# Tuning a minibinder against ubiquitin-conjugating enzyme E2 2

The starting design is a 66-residue minibinder that lays two helices across ubiquitin-conjugating enzyme E2 2, from leotiomyceta.

Target: MATTPAGRMLARQLQQMQQDKDIPGISCGLVDNNVFEWEVMLMISDDVKLYGGGFFRARLSFPPEYPHMPPKMKFESPVFHPNIYPNGEVCISILHPPEEDKYGYESAAERWSPVQTPETILLSVISMLSSPNDESPANVEAARLWREDPAEFKRRVRKCVRESLGED

Starting design: SEQALKQVLRLLDFYGEQKPKIKKRFFEENRDEYGSDEELEKEYEKFIKKMDERVNRLLLDFLKSQ

A model of the two together, with the target as the first chain:
């Protein structure tokens, strides 16, 4: 696997993430020494509304067709958010496969593009925390509370933040 | 590994940079719960000690997994 072009690219990108990160608060490593499965630790800046102070674990799972196809990102710590499925999977447009055929790649500026990297993916996810997109929510209850009951939304998010730090 | 340790040390530095903001938020959210700045400070010290322990455990677990 690490001997494929995708595997060699991922090994290089992991080394870059580990040595010269532009995103404070992030650490990356491999699961079971598999270059296609990354463990990510996200320490969220206290400046990020609601989610600040959280320390979340996530998994990036890369397909053999990387970078032509996107990875899947899944939080393993509970995160209550309109664009995160209840099972933890992140639902943002850059992680959606590009449209097939010759026009889908370029016309899908909002969808996956091979120029994306683990760094840009993680930056986008952190940005998503502050700026939910409720047009096609992955978590309908979270989207509803975010719009209609901000106090309860905050309570649910603050619970996730405490749980990320190992509180009951 | 050396890479995992380097990352853990960077996360500890980042956490240290967050502490003034964490303290400010703690005081703002708990001002009405306690009668004095002295009592607020004591409660913050309990809170941050517990948070330090949890952060250290999570980082140690990461380091061991790598």
């Amino acid at each position: 696997m690490a001997t494929t072009p995708a595997g060699r690219m991922l090994a290089r990108q992991l080394q870059q993430m580990q040595q010269d990160k532009d995103i404070p608060g992030i650490s990356c490593g491999l699961v079971d020494n598999n270059v296609f499965e990354w463990e990510v630790m996200l320490m969220i800046s206290d400046d990020v509304k609601l989610y600040g102070g959280g320390f979340f674990r996530a998994r990036l799972s890369f397909p053999p067709e990387y970078p032509h196809m996107p990875p899947k990102m899944k939080f393993e710590s509970p995160v209550f958010h309109p664009n995160i499925y209840p099972n933890g999977e992140v639902c943002i447009s850059i992680l959606h496969p590009p449209e097939e055929d010759k026009y889908g790649y370029e016309s899908a500026a909002e969808r996956w593009s091979p120029v994306q990297t683990p760094e840009t993916i993680l930056l986008s996810v952190i940005s998503m925390l502050s700026s939910p997109n409720d047009e096609s929510p992955a978590n309908v209850e979270a989207a509803r509370l975010w719009r209609e009951d901000p106090a309860e939304f905050k309570r649910r998010v603050r619970k996730c933040v405490r749980e990320s730090l190992g509180e009951d | 590994s050396e890479q995992a340790l380097k990352q853990v040390l960077r996360l500890l530095d980042f956490y240290g940079e967050q502490k003034p903001k964490i303290k400010k938020r703690f005081f703002e959210e708990n001002r009405d719960e306690y009668g004095s700045d002295e009592e607020l400070e004591k409660e913050y010290e309990k809170f941050i000690k517990k948070m330090d322990e949890r952060v250290n455990r999570l980082l140690l677990d990461f380091l061991k997994s790598q």

Helix 1 runs past the target's Pro24 to Cys28 and reaches its Ser45 to Asp47 loop. Helix 2 stretches from the target's Leu165 over Phe55 to Glu39. All structures and binding outcomes here are computational predictions, and none has been measured. Edits always refer to the binder, and each mutant is compared with the current lead, initially the starting design.

## 1. S65R

Ser65, late in helix 2, hydrogen-bonds to the target's Glu39. What does S65R do?

Result: The modelled interaction gets stronger, and this mutant becomes the current lead. Arg65 forms a salt bridge with Glu39, and the binder's Gln66 adds a hydrogen bond there. These gains probably outweigh the like charge of the target's nearby Arg57.

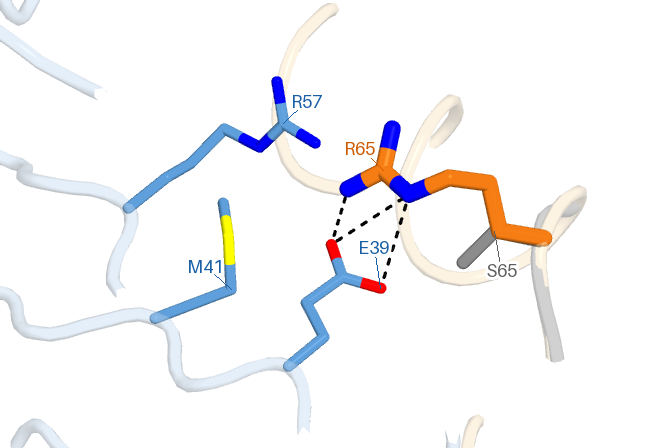
S65R beside the target's Glu39, Met41 and Arg57, with the old side chain gray, the new one orange and target residues blue. Here and below, any dashes link polar atoms that lie close in one sampled model; the text counts only contacts that most of the models share.

## 2. F14Y, L58F and R65S

Phe14 in helix 1 covers the target's Pro24, Gly25, Met43 and Ser45. Leu58 in helix 2 meets its Phe55 and Leu165, and Arg65 pairs with its Glu39. How do F14Y, L58F and R65S fare together?

Result: The mutant ranks far worse. Tyr14 keeps the same partners, Phe58 trades Leu165 for Met41, and Ser65 makes no lasting contact. Losing the salt bridge probably contributes, but the three effects cannot be separated.

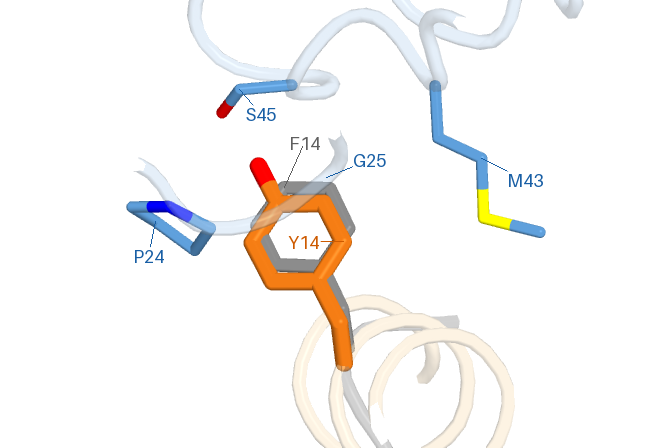
F14Y with the target's Pro24, Gly25, Met43 and Ser45.

## 3. E29Q

Glu29 in helix 1 only grazes the target's Lys154 and Arg158. Does removing its charge with E29Q matter?

Result: The ranking is essentially unchanged. Gln29 has no stable partner, suggesting that this position is peripheral.

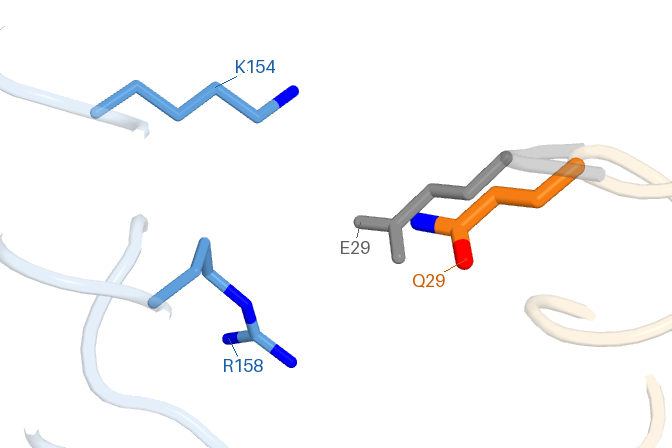
E29Q with the target's Lys154 and Arg158.

## 4. R65Y

Arg65 lies against the target's Glu39 and Arg57. What follows from R65Y?

Result: The modelled interaction gets much weaker. Tyr65 merely brushes the target's Leu30, while the binder's Phe62 and Gln66 also lose Glu39. A neutral ring apparently cannot replace the flexible, positive side chain.

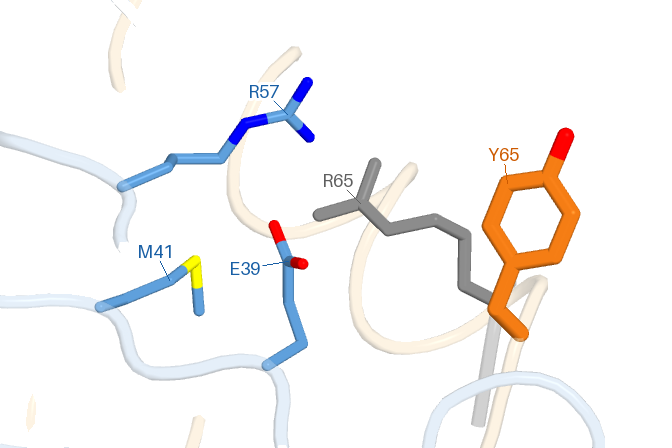
R65Y with the target's Glu39, Met41 and Arg57.

## 5. R10V

Arg10 in helix 1 hydrogen-bonds to the backbone of the target's Gln18. How does R10V compare?

Result: It is inferior by the score. Val10 makes no sustained target contact. Valine is short, uncharged and less suited to helices, any of which could contribute.

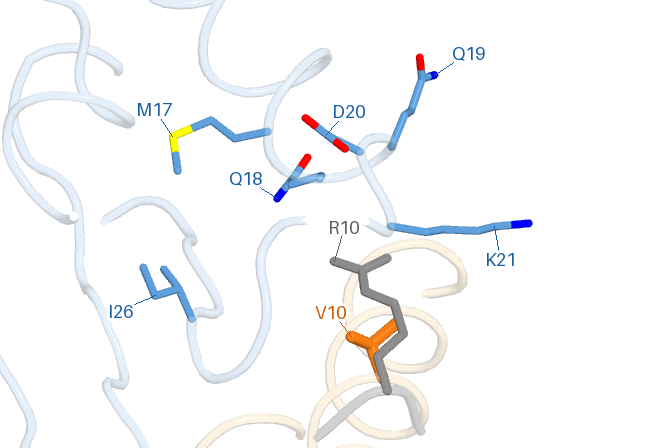
R10V with the target's Met17 to Lys21 and Ile26.

## 6. Q18A

The binder's Gln18, in helix 1, hydrogen-bonds to the target's Ser45 and the backbone of Asp46. What happens with Q18A?

Result: The edit is computed to be strongly unfavorable. Ala18 reaches neither partner, and no other contacts change, so this polar link to the loop appears important.

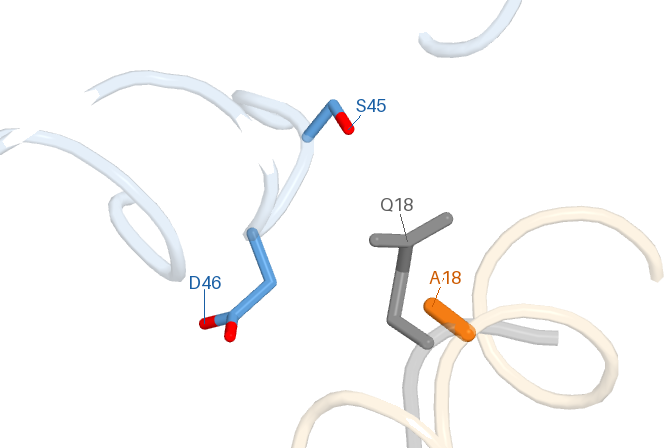
Q18A with the target's Ser45 and Asp46.

## 7. R54L

Arg54 in helix 2 rests against the target's Leu165. What is the effect of R54L?

Result: The mutant ranks about level with the current lead, which stays. Leu54 touches Leu165 and Glu167, while the binder's Met51 loses Leu165. Arginine's charge seems dispensable here.

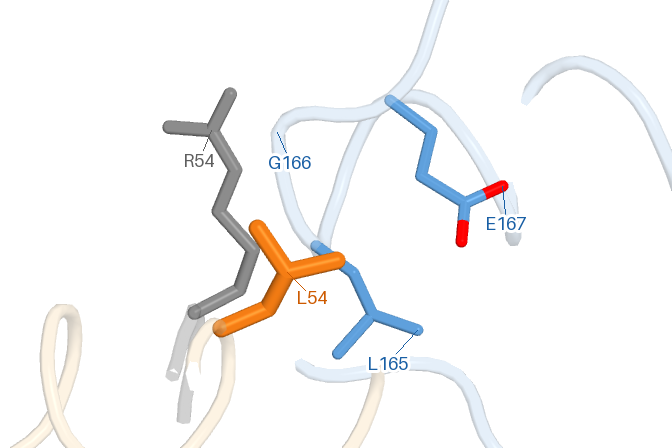
R54L with the target's Leu165, Gly166 and Glu167.

## 8. L11F

Leu11 in helix 1 sits among the target's Gly25, Ile26, Met43 and Phe55. How does the site respond to L11F?

Result: The modelled interaction weakens. Phe11 gains Met41 but loses Ile26. The larger, rigid ring may fit this space less well.

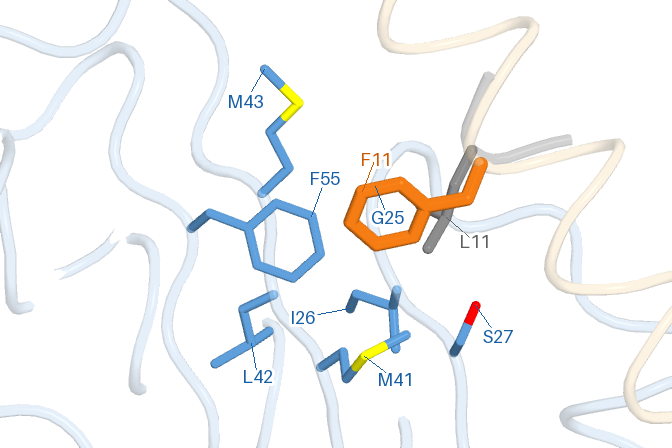
L11F with the target's Gly25 to Ser27, Met41 to Met43 and Phe55.

## 9. L59F

Leu59 in helix 2 contacts the target's Phe55. What does a ring introduced by L59F do?

Result: This mutant is far inferior by the score. Phe59 adds Met43, but the binder's Leu11 loses Phe55, and its Phe62 and Gln66 lose Glu39. The extra bulk plausibly disturbs how both helices sit.

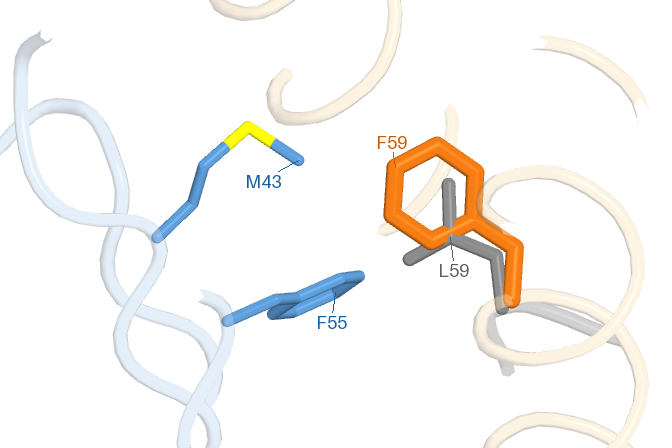
L59F with the target's Met43 and Phe55.

## 10. Q18E

The binder's Gln18 links to the target's Ser45 and Asp46 backbone. How does Q18E fare beside this acidic loop?

Result: The edit is computed to be favorable and joins S65R in the current lead. Glu18 keeps both hydrogen bonds and sits more closely against Ser45. A carboxylate may accept these bonds better than an amide does, despite the neighboring acids.

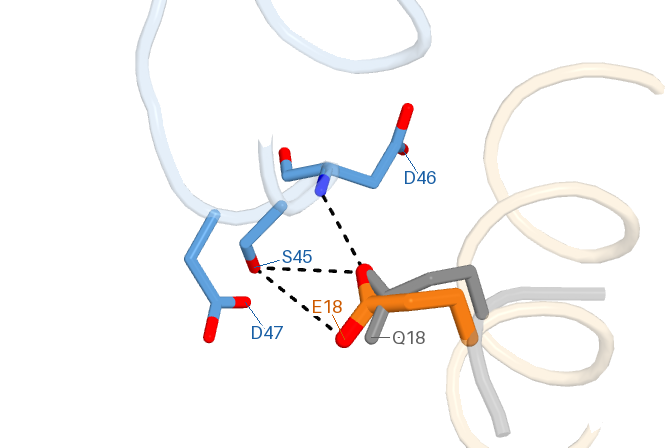
Q18E with the target's Ser45, Asp46 and Asp47.

## 11. Y15F

Tyr15 in helix 1 leans on the target's Met43. Does dropping its hydroxyl with Y15F change anything?

Result: The modelled interaction holds steady, and the edit is not kept. Phe15 still meets Met43, so the ring probably supplies the useful contact.

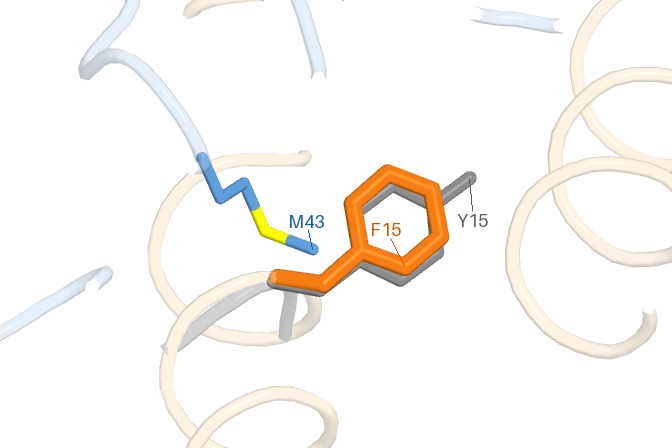
Y15F with the target's Met43.

## 12. Q7T

Gln7 in helix 1 touches the target's Gln18 and Ser27 and hydrogen-bonds to its Cys28 backbone. What does Q7T bring?

Result: The two designs rank about equally, so Gln7 stays. Thr7 retains those partners and adds hydrogen bonds to the target's Ile26 and Ser27, while the binder's Gln66 loses its bond to Glu39. Gains and losses may cancel.

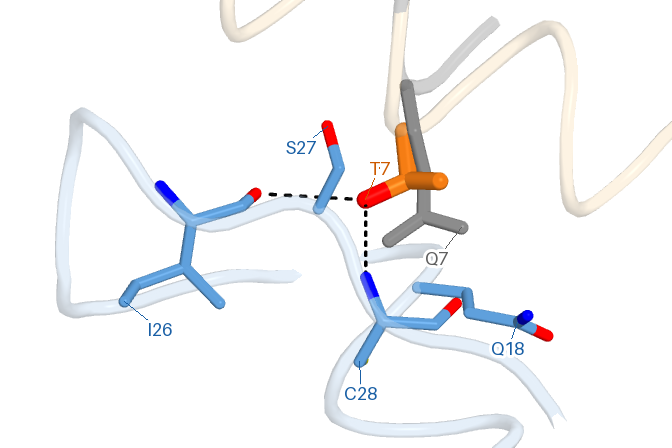
Q7T with the target's Gln18, Ile26, Ser27 and Cys28.

## 13. F62W

Phe62 in helix 2 spans the target's Ser27, Glu39 and Met41. How does the larger ring of F62W compare?

Result: It is computed to be roughly neutral and is not carried forward. Trp62 adds Cys28, but the binder's Gln66 loses Gly29 and Leu30, and its Leu11 loses Phe55. The ring seems to fit at its neighbors' expense.

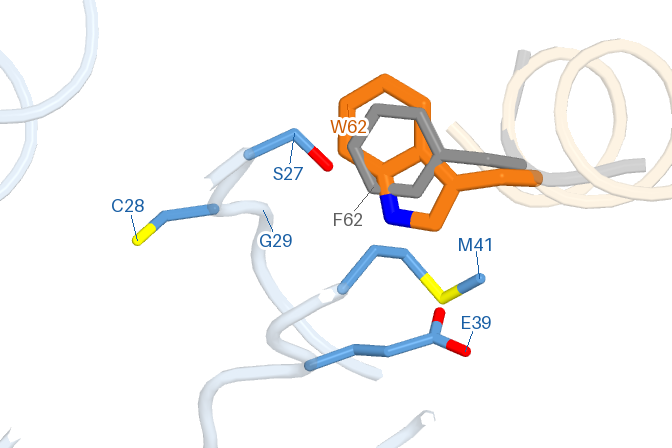
F62W with the target's Ser27 to Gly29, Glu39 and Met41.

## 14. F14L, K21A and R57H

In helix 1, Phe14 covers the target's Pro24, Gly25, Met43 and Ser45, and Lys21 forms a salt bridge with its Asp47. The binder's Arg57, in helix 2, has no regular partner. What do F14L, K21A and R57H do together?

Result: The modelled interaction is much weaker. Leu14 keeps only Pro24 and Met43, Ala21 touches Asp46 without a salt bridge, and His57 remains unengaged. The binder's Leu11 also loses Ile26, Met43 and Phe55. A loosened helix 1 is plausible, though no single edit can be blamed.

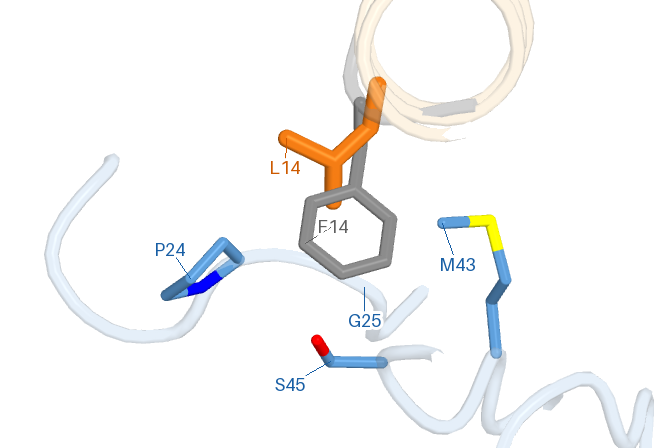
F14L with the target's Pro24, Gly25, Met43 and Ser45.

## 15. L11Q, M51R and R54N

Leu11 contacts the target's Gly25 to Ser27, Met43 and Phe55. In helix 2, Met51 skims its Gly53 and Leu165, while Arg54 now touches Leu165 and pairs with Glu167. How do L11Q, M51R and R54N fare together?

Result: The mutant ranks better, and all three edits enter the current lead. Gln11 hydrogen-bonds to Ser27 and the backbones of Gly25 and Met41. Arg51 takes over the Glu167 salt bridge, and Asn54 bonds to the Leu165 backbone. The binder's Arg25 also reaches the target's Val48, Lys49 and Arg158. Satisfying backbone polar groups may explain the gain, but the credit belongs to the set.

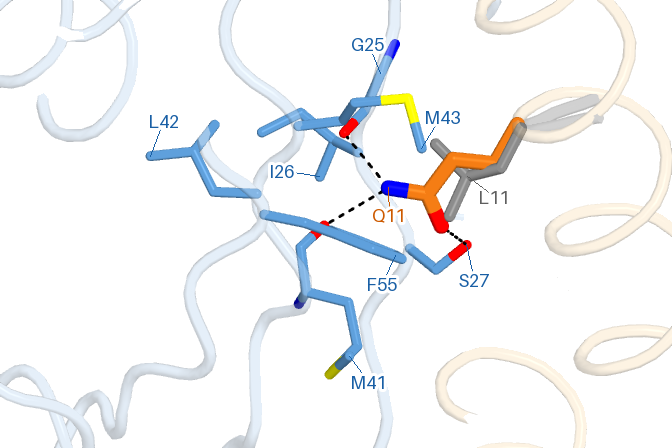
L11Q with the target's Gly25 to Ser27, Met41 to Met43 and Phe55.

## 16. N54Q

Asn54 hydrogen-bonds to the backbone of the target's Leu165. What does lengthening it with N54Q do?

Result: The score hardly moves, and Asn54 stays. Gln54 bonds to Glu167 instead, while the binder's Arg51 loses its salt bridge there, which looks like an even exchange.

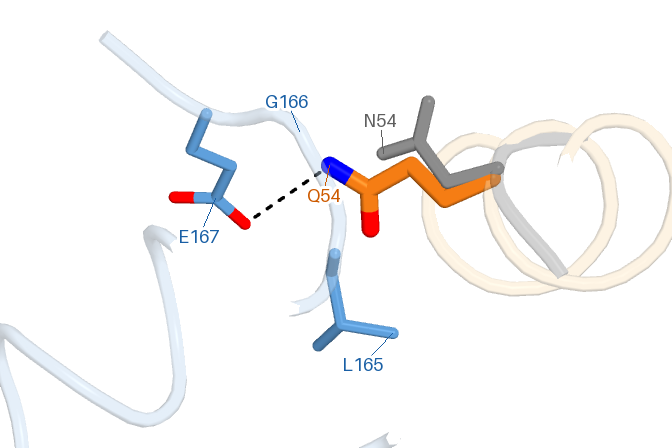
N54Q with the target's Leu165, Gly166 and Glu167.

## 17. R10K

Arg10 still bonds to the backbone of the target's Gln18. How does R10K compare?

Result: It ranks about the same, and Arg10 is retained. Lys10 only brushes the target's Gln18 and Gln19. Since valine ranks worse and lysine does not, length, charge or helix preference probably matters more than that hydrogen bond.

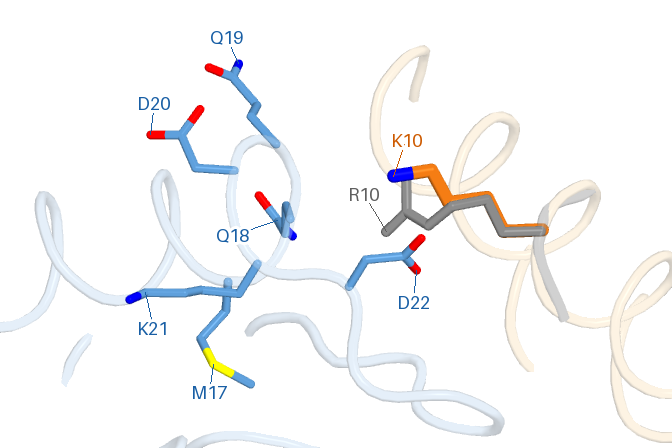
R10K with the target's Met17 to Asp22.

## The final design

The best design is the mutant from trial 15, carrying L11Q, Q18E, M51R, R54N and S65R. It ranks far better than the start, and its interface is predicted with confidence.

Final design: SEQALKQVLRQLDFYGEEKPKIKKRFFEENRDEYGSDEELEKEYEKFIKKRDENVNRLLLDFLKRQ

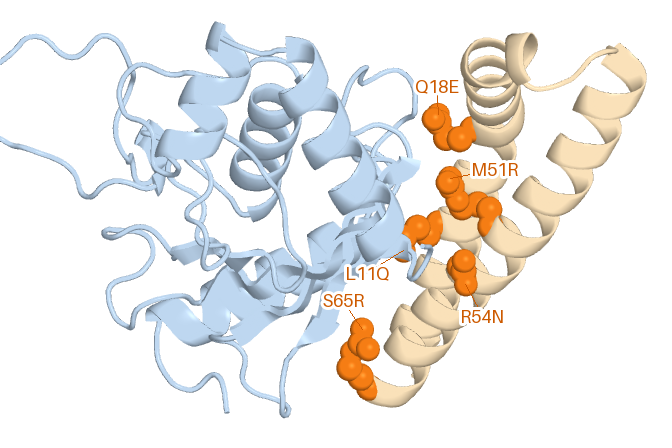
The final complex, with the target pale blue, the binder pale orange and side chains that differ from the start as orange spheres.

## What this target wants

The predictions favor a nonpolar center bordered by well-placed polar groups. Binder position 18 needs a hydrogen-bonding side chain for the target's Ser45 and Asp46 backbone, with glutamate the best tried. Position 65 favors arginine facing the target's Glu39, and position 10 a long, basic residue.

In the center, the favored design keeps aromatic rings at binder positions 14, 15 and 62 and leucines at 58 and 59, covering the target's Met41, Met43 and Phe55. Gln11, Arg51 and Asn54 are favored as a set, engaging target backbone groups and Glu167. The binder's Lys21 and Arg25 pair with the target's Asp47 and Asp46, though neither is tested alone. Binder positions 7, 29 and 54 tolerate the single substitutions tried.

The predictions argue against phenylalanine at binder position 11 or 59, alanine at 18, valine at 10, and serine or tyrosine at 65.